An arginine on one of the target's helices stood out at this site, a long, positively charged side chain beside a patch of hydrophobic and acidic residues. The target was a bacterial radical SAM protein, or possibly one domain of it, and the binder was a nanobody. All structures were computed, and every effect on binding was inferred from those models, not measured.

Target sequence: MGLQVPLVYNTSGYDSTASLKELNGVINIYLPDLRYASDKWAKKFSHAPDYVVRARQAIKEMYRQVGDLVVDESDVAQTGLIVRHLILPNGLAGIEESLTWLVRELSPTVTVSIMSQYKPMHRAPRIPLLSRKITVDEHETVLQLLTDLGIENGWVQEMGSAEEYLPDFEREGHPFSPVPQGTEDSIPAKVFRGH

Starting nanobody: QVQLVESGGGLVQAGGSLRLSCAASRSDLIILFMGWYRQAPGKQRELVADITRSGYTIYADSVKGRFTIARDNAKNTAYLQMNSLKPEDTAVYYCNAMRNNGGRDDLWGQGTQVTVSS

Predicted starting complex, target first:
């Protein structure tokens, strides 16, 4: 008899709802990526046809199973959904569309983890729209968007972090990757407050 | 209590225009989304248009290009300009405002009849 720890499902978000339903009652914390709001970019950069509808359906099923994030008194996650989003240059990830969808279709209480340290790697330096890091203005626009959407729960990686985030689509298929226990421990983040 | 005050419905010929208004009774609230749903007889209520505090808009496919939603955040008032109206647009139009009040909190108007004659 050891201490019980929550089971975390770390995913690209491109899961079938049929597969997710088999995990109902098993997974405590879902940590999906929501990478794109455009099937054009999802197909072009990740070879993921019908990405938007599939990712949104998967996230809705995850939310139905586990609801909003619940933490204990030490801010340790116990159960719930955390949606991860990497800001891409030139608005390519469609963060306004994705966050608007999350709030409208789930709740303004949804927890988000916003990553800001995109670095062009592999073939990305040869793709002009992906060949740079995000700007301070792009980052500030996201902070204002979170405020305007009433999103009060989550983390935003600061621009000055020494850590770099490689896009999750380069990591192949491990649903229980032990990326960080408590996302906050491995991503420098500022807890934002809503008004 | 907070109420939504609606206006602007009526009878119009096909091809005509109407403008709906919806104002929250308190201007000091933070309202995340304001918009309209509609319900025709025998059908389910469906989204028509929605708008965030920042001005991001969502439209049903059936109204894109014909309807325009806007809001005045200082007055907590939304407006729906409905152009090129079709008989299929005939419905009761319900204003909706959504806020975070200890969780998702939706406010609904009483509904405004829009009738488009052929």
């Amino acid at each position: 008899m050891g201490l019980q720890v929550p089971l975390v499902y770390n995913t690209s978000g491109y899961d079938s709802t049929a597969s997710l339903k088999e995990l109902n009652g098993v997974i405590n914390i879902y940590l999906p990526d929501l990478r794109y709001a455009s099937d054009k970019w999802a197909k072009k950069f990740s070879h993921a046809p019908d990405y938007v509808v599939r990712a949104r359906q998967a996230i809705k099923e995850m939310y139905r199973q586990v609801g909003d994030l619940v933490v204990d008194e030490s801010d340790v996650a116990q159960t719930g959904l955390i949606v991860r989003h990497l800001i891409l240059p030139n608005g390519l990830a469609g963060i306004e569309e994705s966050l608007t969808w999350l709030v409208r279709e789930l709740s303004p209480t949804v927890t988000v983890s916003i990553m800001s340290q995109y670095k062009p790697m592999h073939r990305a330096p040869r793709i002009p729209l992906l060949s740079r890091k995000i700007t301070v203005d792009e980052h500030e626009t996201v902070l204002q968007l979170l405020t305007d959407l009433g999103i009060e729960n989550g983390w935003v990686q600061e621009m000055g972090s020494a850590e770099e985030y490689l896009p999750d689509f380069e990591r192949e298929g491990h649903p229980f990757s032990p990326v960080p226990q408590g996302t906050e421990d491995s991503i420098p983040a500022k807890v934002f407050r809503g008004h | 209590q907070v109420q939504l005050v609606e206006s602007g419905g009526g009878l119009v010929q096909a091809g005509g225009s109407l403008r709906l208004s919806c104002a929250a009774s308190r201007s000091d609230l933070i309202i995340l989304f304001m918009g309209w749903y509609r319900q025709a007889p025998g059908k389910q209520r469906e989204l028509v248009a929605d708008i965030t505090r920042s001005g991001y808009t969502i439209y049903a496919d059936s109204v894109k290009g014909r309807f325009t939603i806007a809001r005045d955040n200082a007055k907590n008032t939304a407006y729906l300009q409905m152009n090129s109206l079709k008989p299929e647009d005939t419905a009761v139009y319900y204003c909706n405002a959504m806020r975070n009040n200890g969780g998702r909190d939706d406010l609904w108007g009483q509904g405004t009849q829009v009738t488009v004659s052929s």

Numbering ran sequentially along each chain, without an antibody scheme. That arginine was the target's Arg104, and the nanobody had an Arg104 of its own, in CDR3. The site comprised a helix carrying Glu96, Glu97, Thr100, Val103 and Arg104, the following loop with Pro108, and a helix end running from Thr147 to Gly150. All substitutions were in the nanobody, and each design was compared with the parent, the best sequence up to that point.

## Design 1: T52S, S54D, Y56E, I58A

In CDR2, Thr52 had rested on the target's Leu149, Ser54 had hydrogen-bonded to Glu96 and touched Asp148, Tyr56 had covered Glu96, Glu97 and Thr100, and Ile58 had grazed Thr100 and Arg104. Predicted binding was much weaker, with no reliable pose. Placing carboxylates beside an acidic patch probably caused repulsion, though no substitution was isolated here.

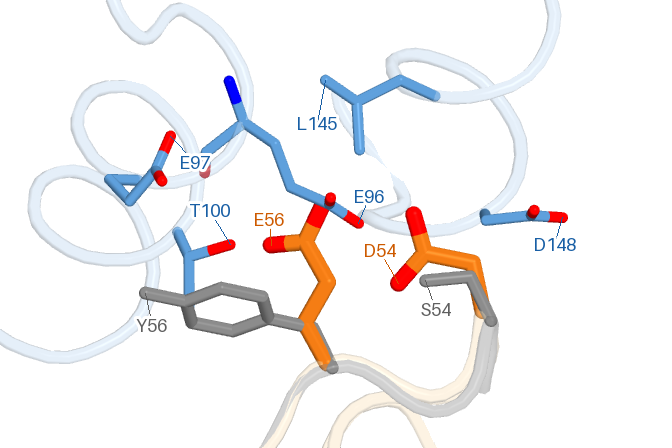
Y56E and S54D near Glu96, Glu97 and Asp148, with old side chains gray, new ones orange and target residues blue. In every panel, a dashed line is a polar contact in that particular model; only those that persist from model to model count as bonds in the text.

## Design 2: I30E, I58S, N100F, R104Y

Ile30 in CDR1 had lacked a steady partner, and Ile58 had made only glancing contact. In CDR3, Asn100 had lain against the target's Pro108, and Arg104 had hydrogen-bonded to the backbone of the target's Arg104. The calculation strongly disfavored the set and could not place it confidently. Losing that hydrogen bond was one possible cause.

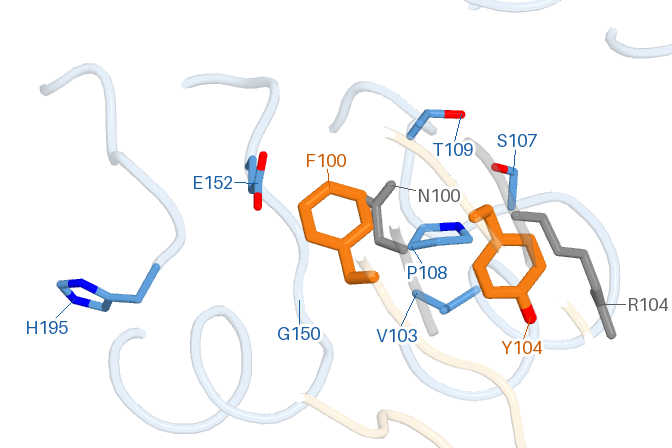
R104Y and N100F with the target's Val103, Pro108 and Gly150.

## Design 3: L32Y, F33Y, R104D, D106N

In CDR1, Leu32 had contacted the target's Pro108, Leu149 and Gly150, and Phe33 its Thr100, Val103 and Arg104. The nanobody's Arg104 had supplied the backbone hydrogen bond, while Asp106 had no regular contact. The combination was predicted to be severely damaging. No dependable complex emerged, perhaps because tyrosines crowded a largely nonpolar surface while the arginine's charge was reversed.

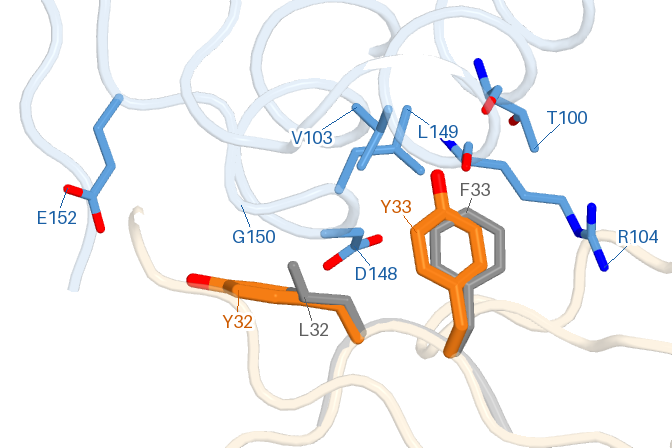
F33Y and L32Y with the target's Thr100, Val103, Arg104 and Leu149.

## Design 4: D50N, R104L

Asp50 in CDR2 had formed a salt bridge with the target's Arg104, whose backbone bonded to the nanobody's Arg104. This pair was expected to reduce affinity sharply, and the pose was uncertain. Asparagine lacks the charge for a salt bridge and leucine's side chain cannot hydrogen-bond, so either loss could have mattered.

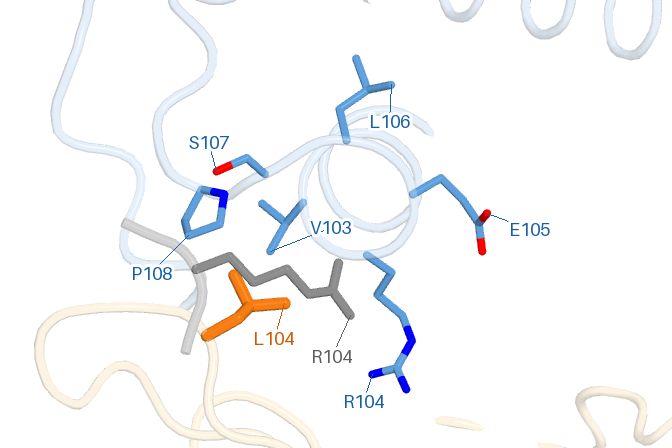
R104L beside the target's Val103, Arg104 and Pro108.

## Design 5: F33Y

Phe33 had lain across the target's Thr100, Val103 and Arg104. Adding a hydroxyl was predicted to be highly deleterious, leaving no credible pose. The ring's tip may have had neither room nor a partner for a polar group.

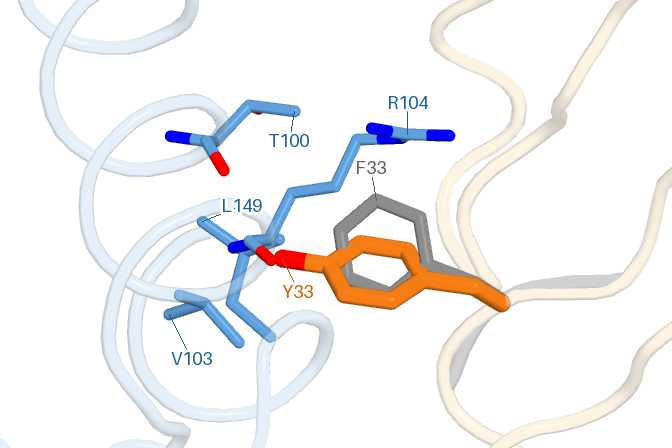
F33Y with the target's Thr100, Val103, Arg104 and Leu149.

## Design 6: R104G

This substitution removed only the side chain of the CDR3 arginine that had bonded to the target's backbone. Predicted binding became far weaker, and the nanobody had no settled position. The guanidinium probably served as an anchor, although glycine could also have loosened the loop.

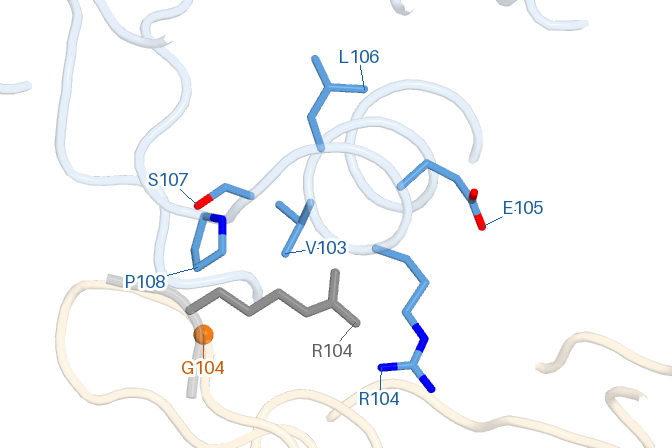
R104G opposite the target's Val103 to Pro108.

## Design 7: I30H, N101S

Neither Ile30 in CDR1 nor Asn101 in CDR3 had touched the target consistently. The calculation favored the pair, which became the new parent. His30 hydrogen-bonded to the backbone of the target's Thr147, and the nanobody's Asn100 gained a bond to the backbone of Gly150. Ser101 still had no steady contact. Helix ends expose carbonyls, which plausibly suited an imidazole donor.

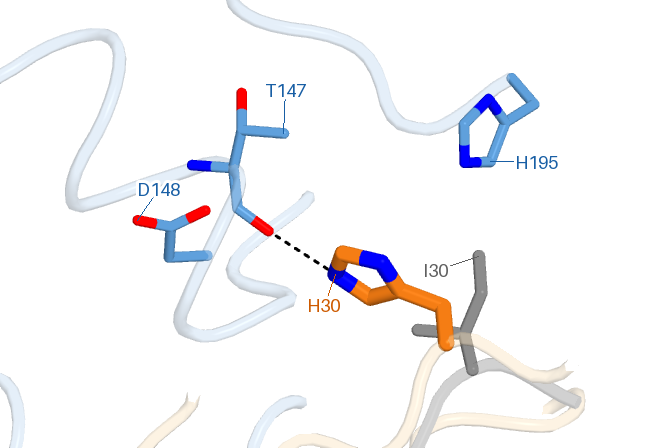
I30H near the target's Thr147 and Asp148.

## Design 8: T52S

In this parent, Thr52 had only brushed the target's Thr100 and Leu149. Trimming its methyl group was predicted to be advantageous and was carried forward. Ser52 merely grazed Glu96, but the nanobody's Ile58 and Met98 now packed against the target's Arg104. Contacts from Phe33 to Val103, Leu47 to Arg104 and Met98 to Pro108 disappeared. The smaller residue may have let the interface settle differently.

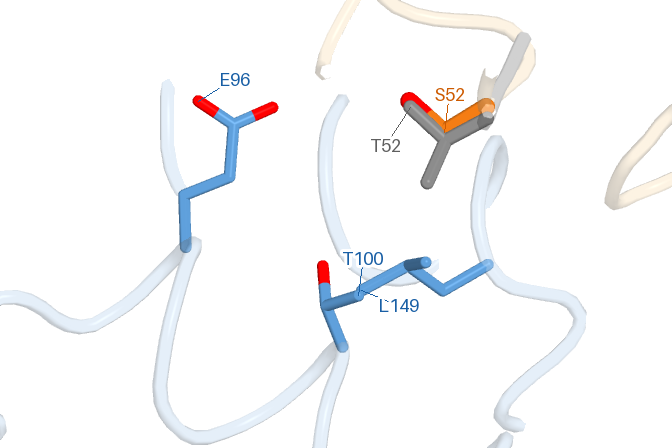
T52S with the target's Glu96, Thr100 and Leu149.

## Design 9: L32R, D50Y, S54K, R104K

Leu32 had sat against the target's Pro108, Leu149 and Gly150, Asp50 had paired with its Arg104, and Ser54 had bonded to Glu96. The nanobody's Arg104 had added contact with Pro108 to its backbone bond. A large loss of affinity was expected, with no trustworthy pose. Putting charge on a nonpolar patch and removing the salt bridge were both plausible causes.

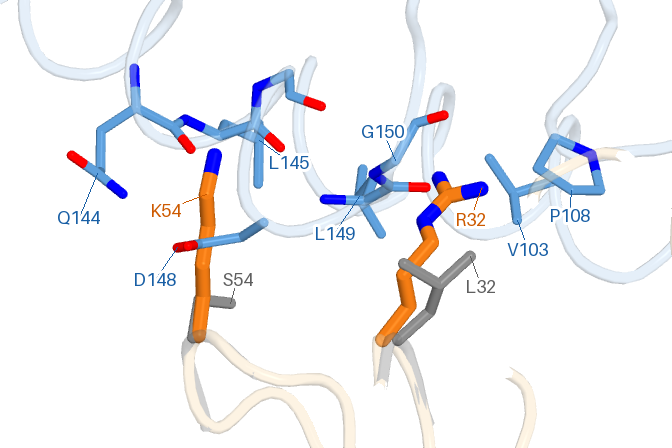
L32R and S54K with the target's Pro108, Asp148, Leu149 and Gly150.

## Design 10: F33M

Phe33 had by now come to rest on the target's Thr100, Arg104 and Leu149. Methionine was heavily disfavored by the calculation, and no confident placement resulted. With these neighbors, a flexible chain may have filled the space less well than the ring.

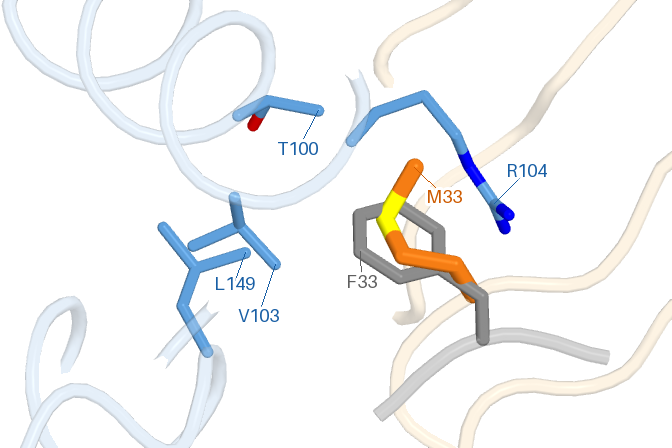
F33M with the target's Thr100, Val103, Arg104 and Leu149.

## Design 11: F33Y, R53D, S54G, R104G

Phe33 had the same partners as before, Arg53 in CDR2 had leaned on the target's Asp148, Ser54 had bonded to Glu96, and the CDR3 arginine had held the target's backbone and Pro108. Predicted binding was much weaker, without a reliable pose. F33Y and R104G had each been damaging alone, so little could be inferred about positions 53 and 54.

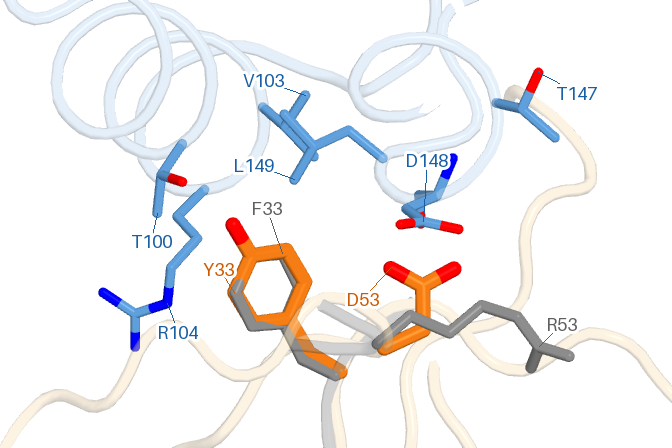
F33Y and R53D with the target's Thr100, Arg104, Asp148 and Leu149.

## Design 12: H30I

His30 had packed against the target's Thr147 and bonded to its backbone. Restoring isoleucine was expected to reduce affinity. Ile30 found no steady partner, and a new salt bridge from the nanobody's Arg53 to Asp148 did not compensate. This reversion supported histidine as a contributor in design 7, probably through its hydrogen bond.

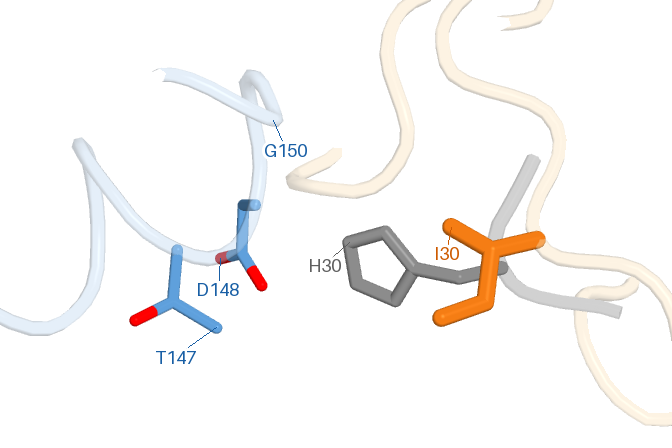
H30I near the target's Thr147, Asp148 and Gly150.

## Design 13: L32I, F33M, M98F, D105T

Leu32 had touched the target's Pro108, Leu149 and Gly150, and Phe33 its Thr100, Arg104 and Leu149. In CDR3, Met98 had lain against the target's Arg104, while Asp105 had no regular partner. Together the substitutions were predicted to be beneficial, and this design became the parent.

Ile32 kept leucine's partners, Met33 retained Thr100 and Arg104, Phe98 reached Val103 as well as Arg104, and Thr105 made no steady contact. His30 shifted its packing from Thr147 to Asp148 and added a bond to that residue's backbone. Since F33M alone had been damaging, the ring at 98 may have compensated for the one lost at 33, but no design separated these effects.

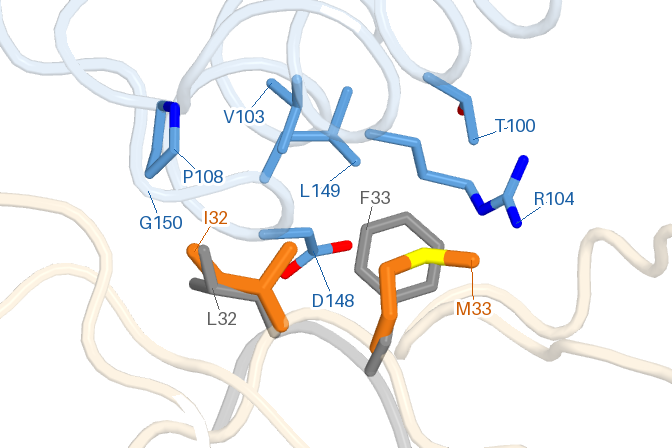
L32I and F33M with the target's Thr100, Arg104, Pro108 and Leu149.

## Design 14: R104E

The nanobody's Arg104 had still bonded to the backbone of the target's Arg104 and touched Pro108. Reversing its charge was predicted to be very damaging, and no pose was dependable. Glutamate, like glycine, offers no side-chain donor for a backbone carbonyl, which probably explained both results.

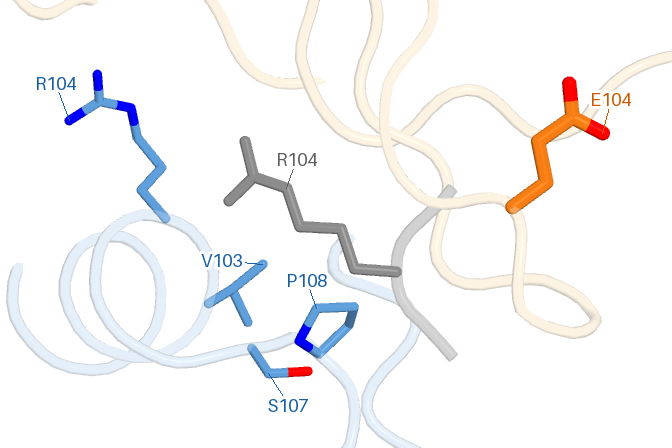
R104E with the target's Val103, Arg104 and Pro108.

## Design 15: S52V

Ser52 had made only faint contact with the target's Glu96. The calculation disfavored valine, even though it packed against Leu149 and the nanobody's Ser54 gained contact with Asp148. His30 returned to packing on Thr147 and lost its Asp148 contacts, including the hydrogen bond. Like threonine, branched valine may have been too bulky for the preferred fit.

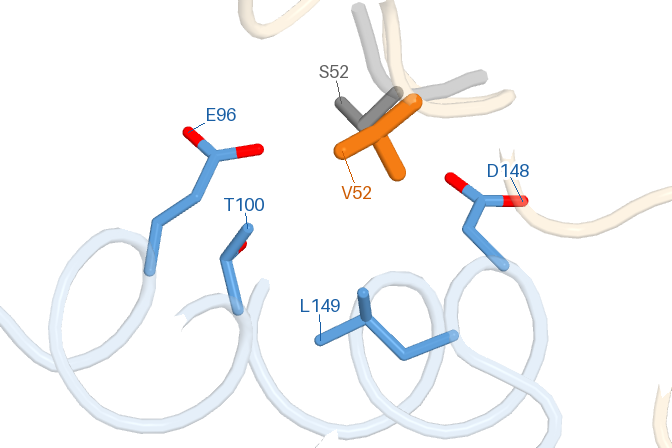
S52V with the target's Glu96, Thr100, Asp148 and Leu149.

## Design 16: Y56L, I58L

Tyr56 had spanned the target's Glu96, Glu97 and Thr100, and Ile58 had rested on its Arg104. Predicted binding was weaker with leucines. Both kept those partners, but the nanobody's Met33 lost Thr100 and Arg104, and Phe98 lost Arg104. The altered shapes perhaps shifted the nanobody on the helix.

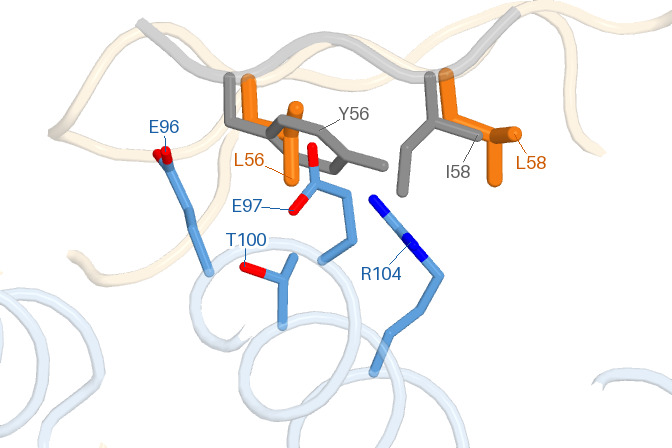
Y56L and I58L with the target's Glu96, Glu97, Thr100 and Arg104.

## Design 17: S52K

Ser52 had sat just within reach of the target's Glu96. Lysine was expected to reduce affinity greatly and gave no credible pose. Despite the nearby acid, there was probably too little room, consistent with serine also outperforming threonine and valine.

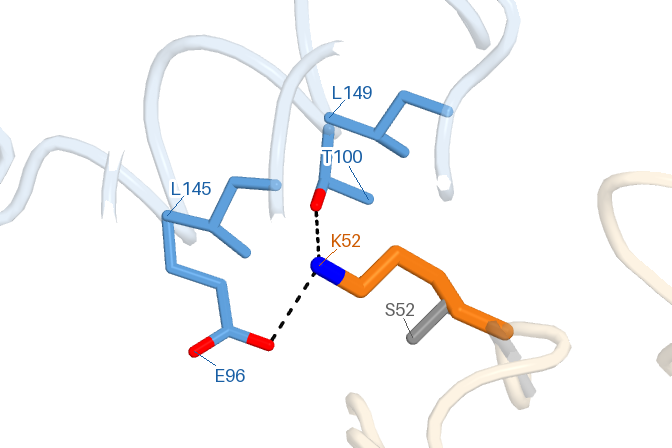
S52K with the target's Glu96, Thr100 and Leu149.

## What the predictions favored

Design 13 was the best overall, with a confidently modelled interface and much stronger predicted binding than the start. It carried I30H, L32I, F33M, T52S, M98F, N101S and D105T.

Final nanobody: QVQLVESGGGLVQAGGSLRLSCAASRSDLHIIMMGWYRQAPGKQRELVADISRSGYTIYADSVKGRFTIARDNAKNTAYLQMNSLKPEDTAVYYCNAFRNSGGRTDLWGQGTQVTVSS

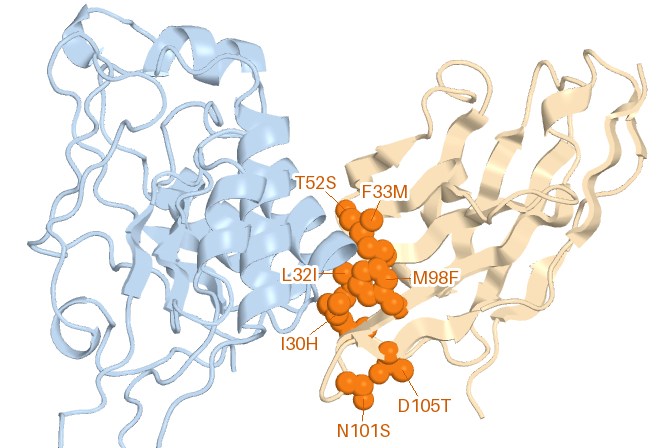
The final complex, with the target pale blue, the nanobody pale orange and side chains differing from the start as orange spheres.

The predictions favored surrounding the target's Arg104 with an acid at nanobody position 50, hydrophobic side chains at 33, 58 and 98, and an arginine at 104 bonded to its backbone. Asp50 was never changed alone, so its importance was less certain. At the other helix, they favored histidine at 30 reaching the backbone of Thr147 and Asp148, alongside an aliphatic residue at 32 against Pro108, Leu149 and Gly150, and Asn100 bonded to Gly150. In CDR2, they preferred a small serine at 52, with Ser54 and Tyr56 retained against Glu96 and its neighbors.

They argued against replacing the CDR3 arginine, enlarging position 52, placing tyrosine at 33, or using methionine there without accompanying changes. Acids at 54 and 56 were also suspect, though tested only in combination.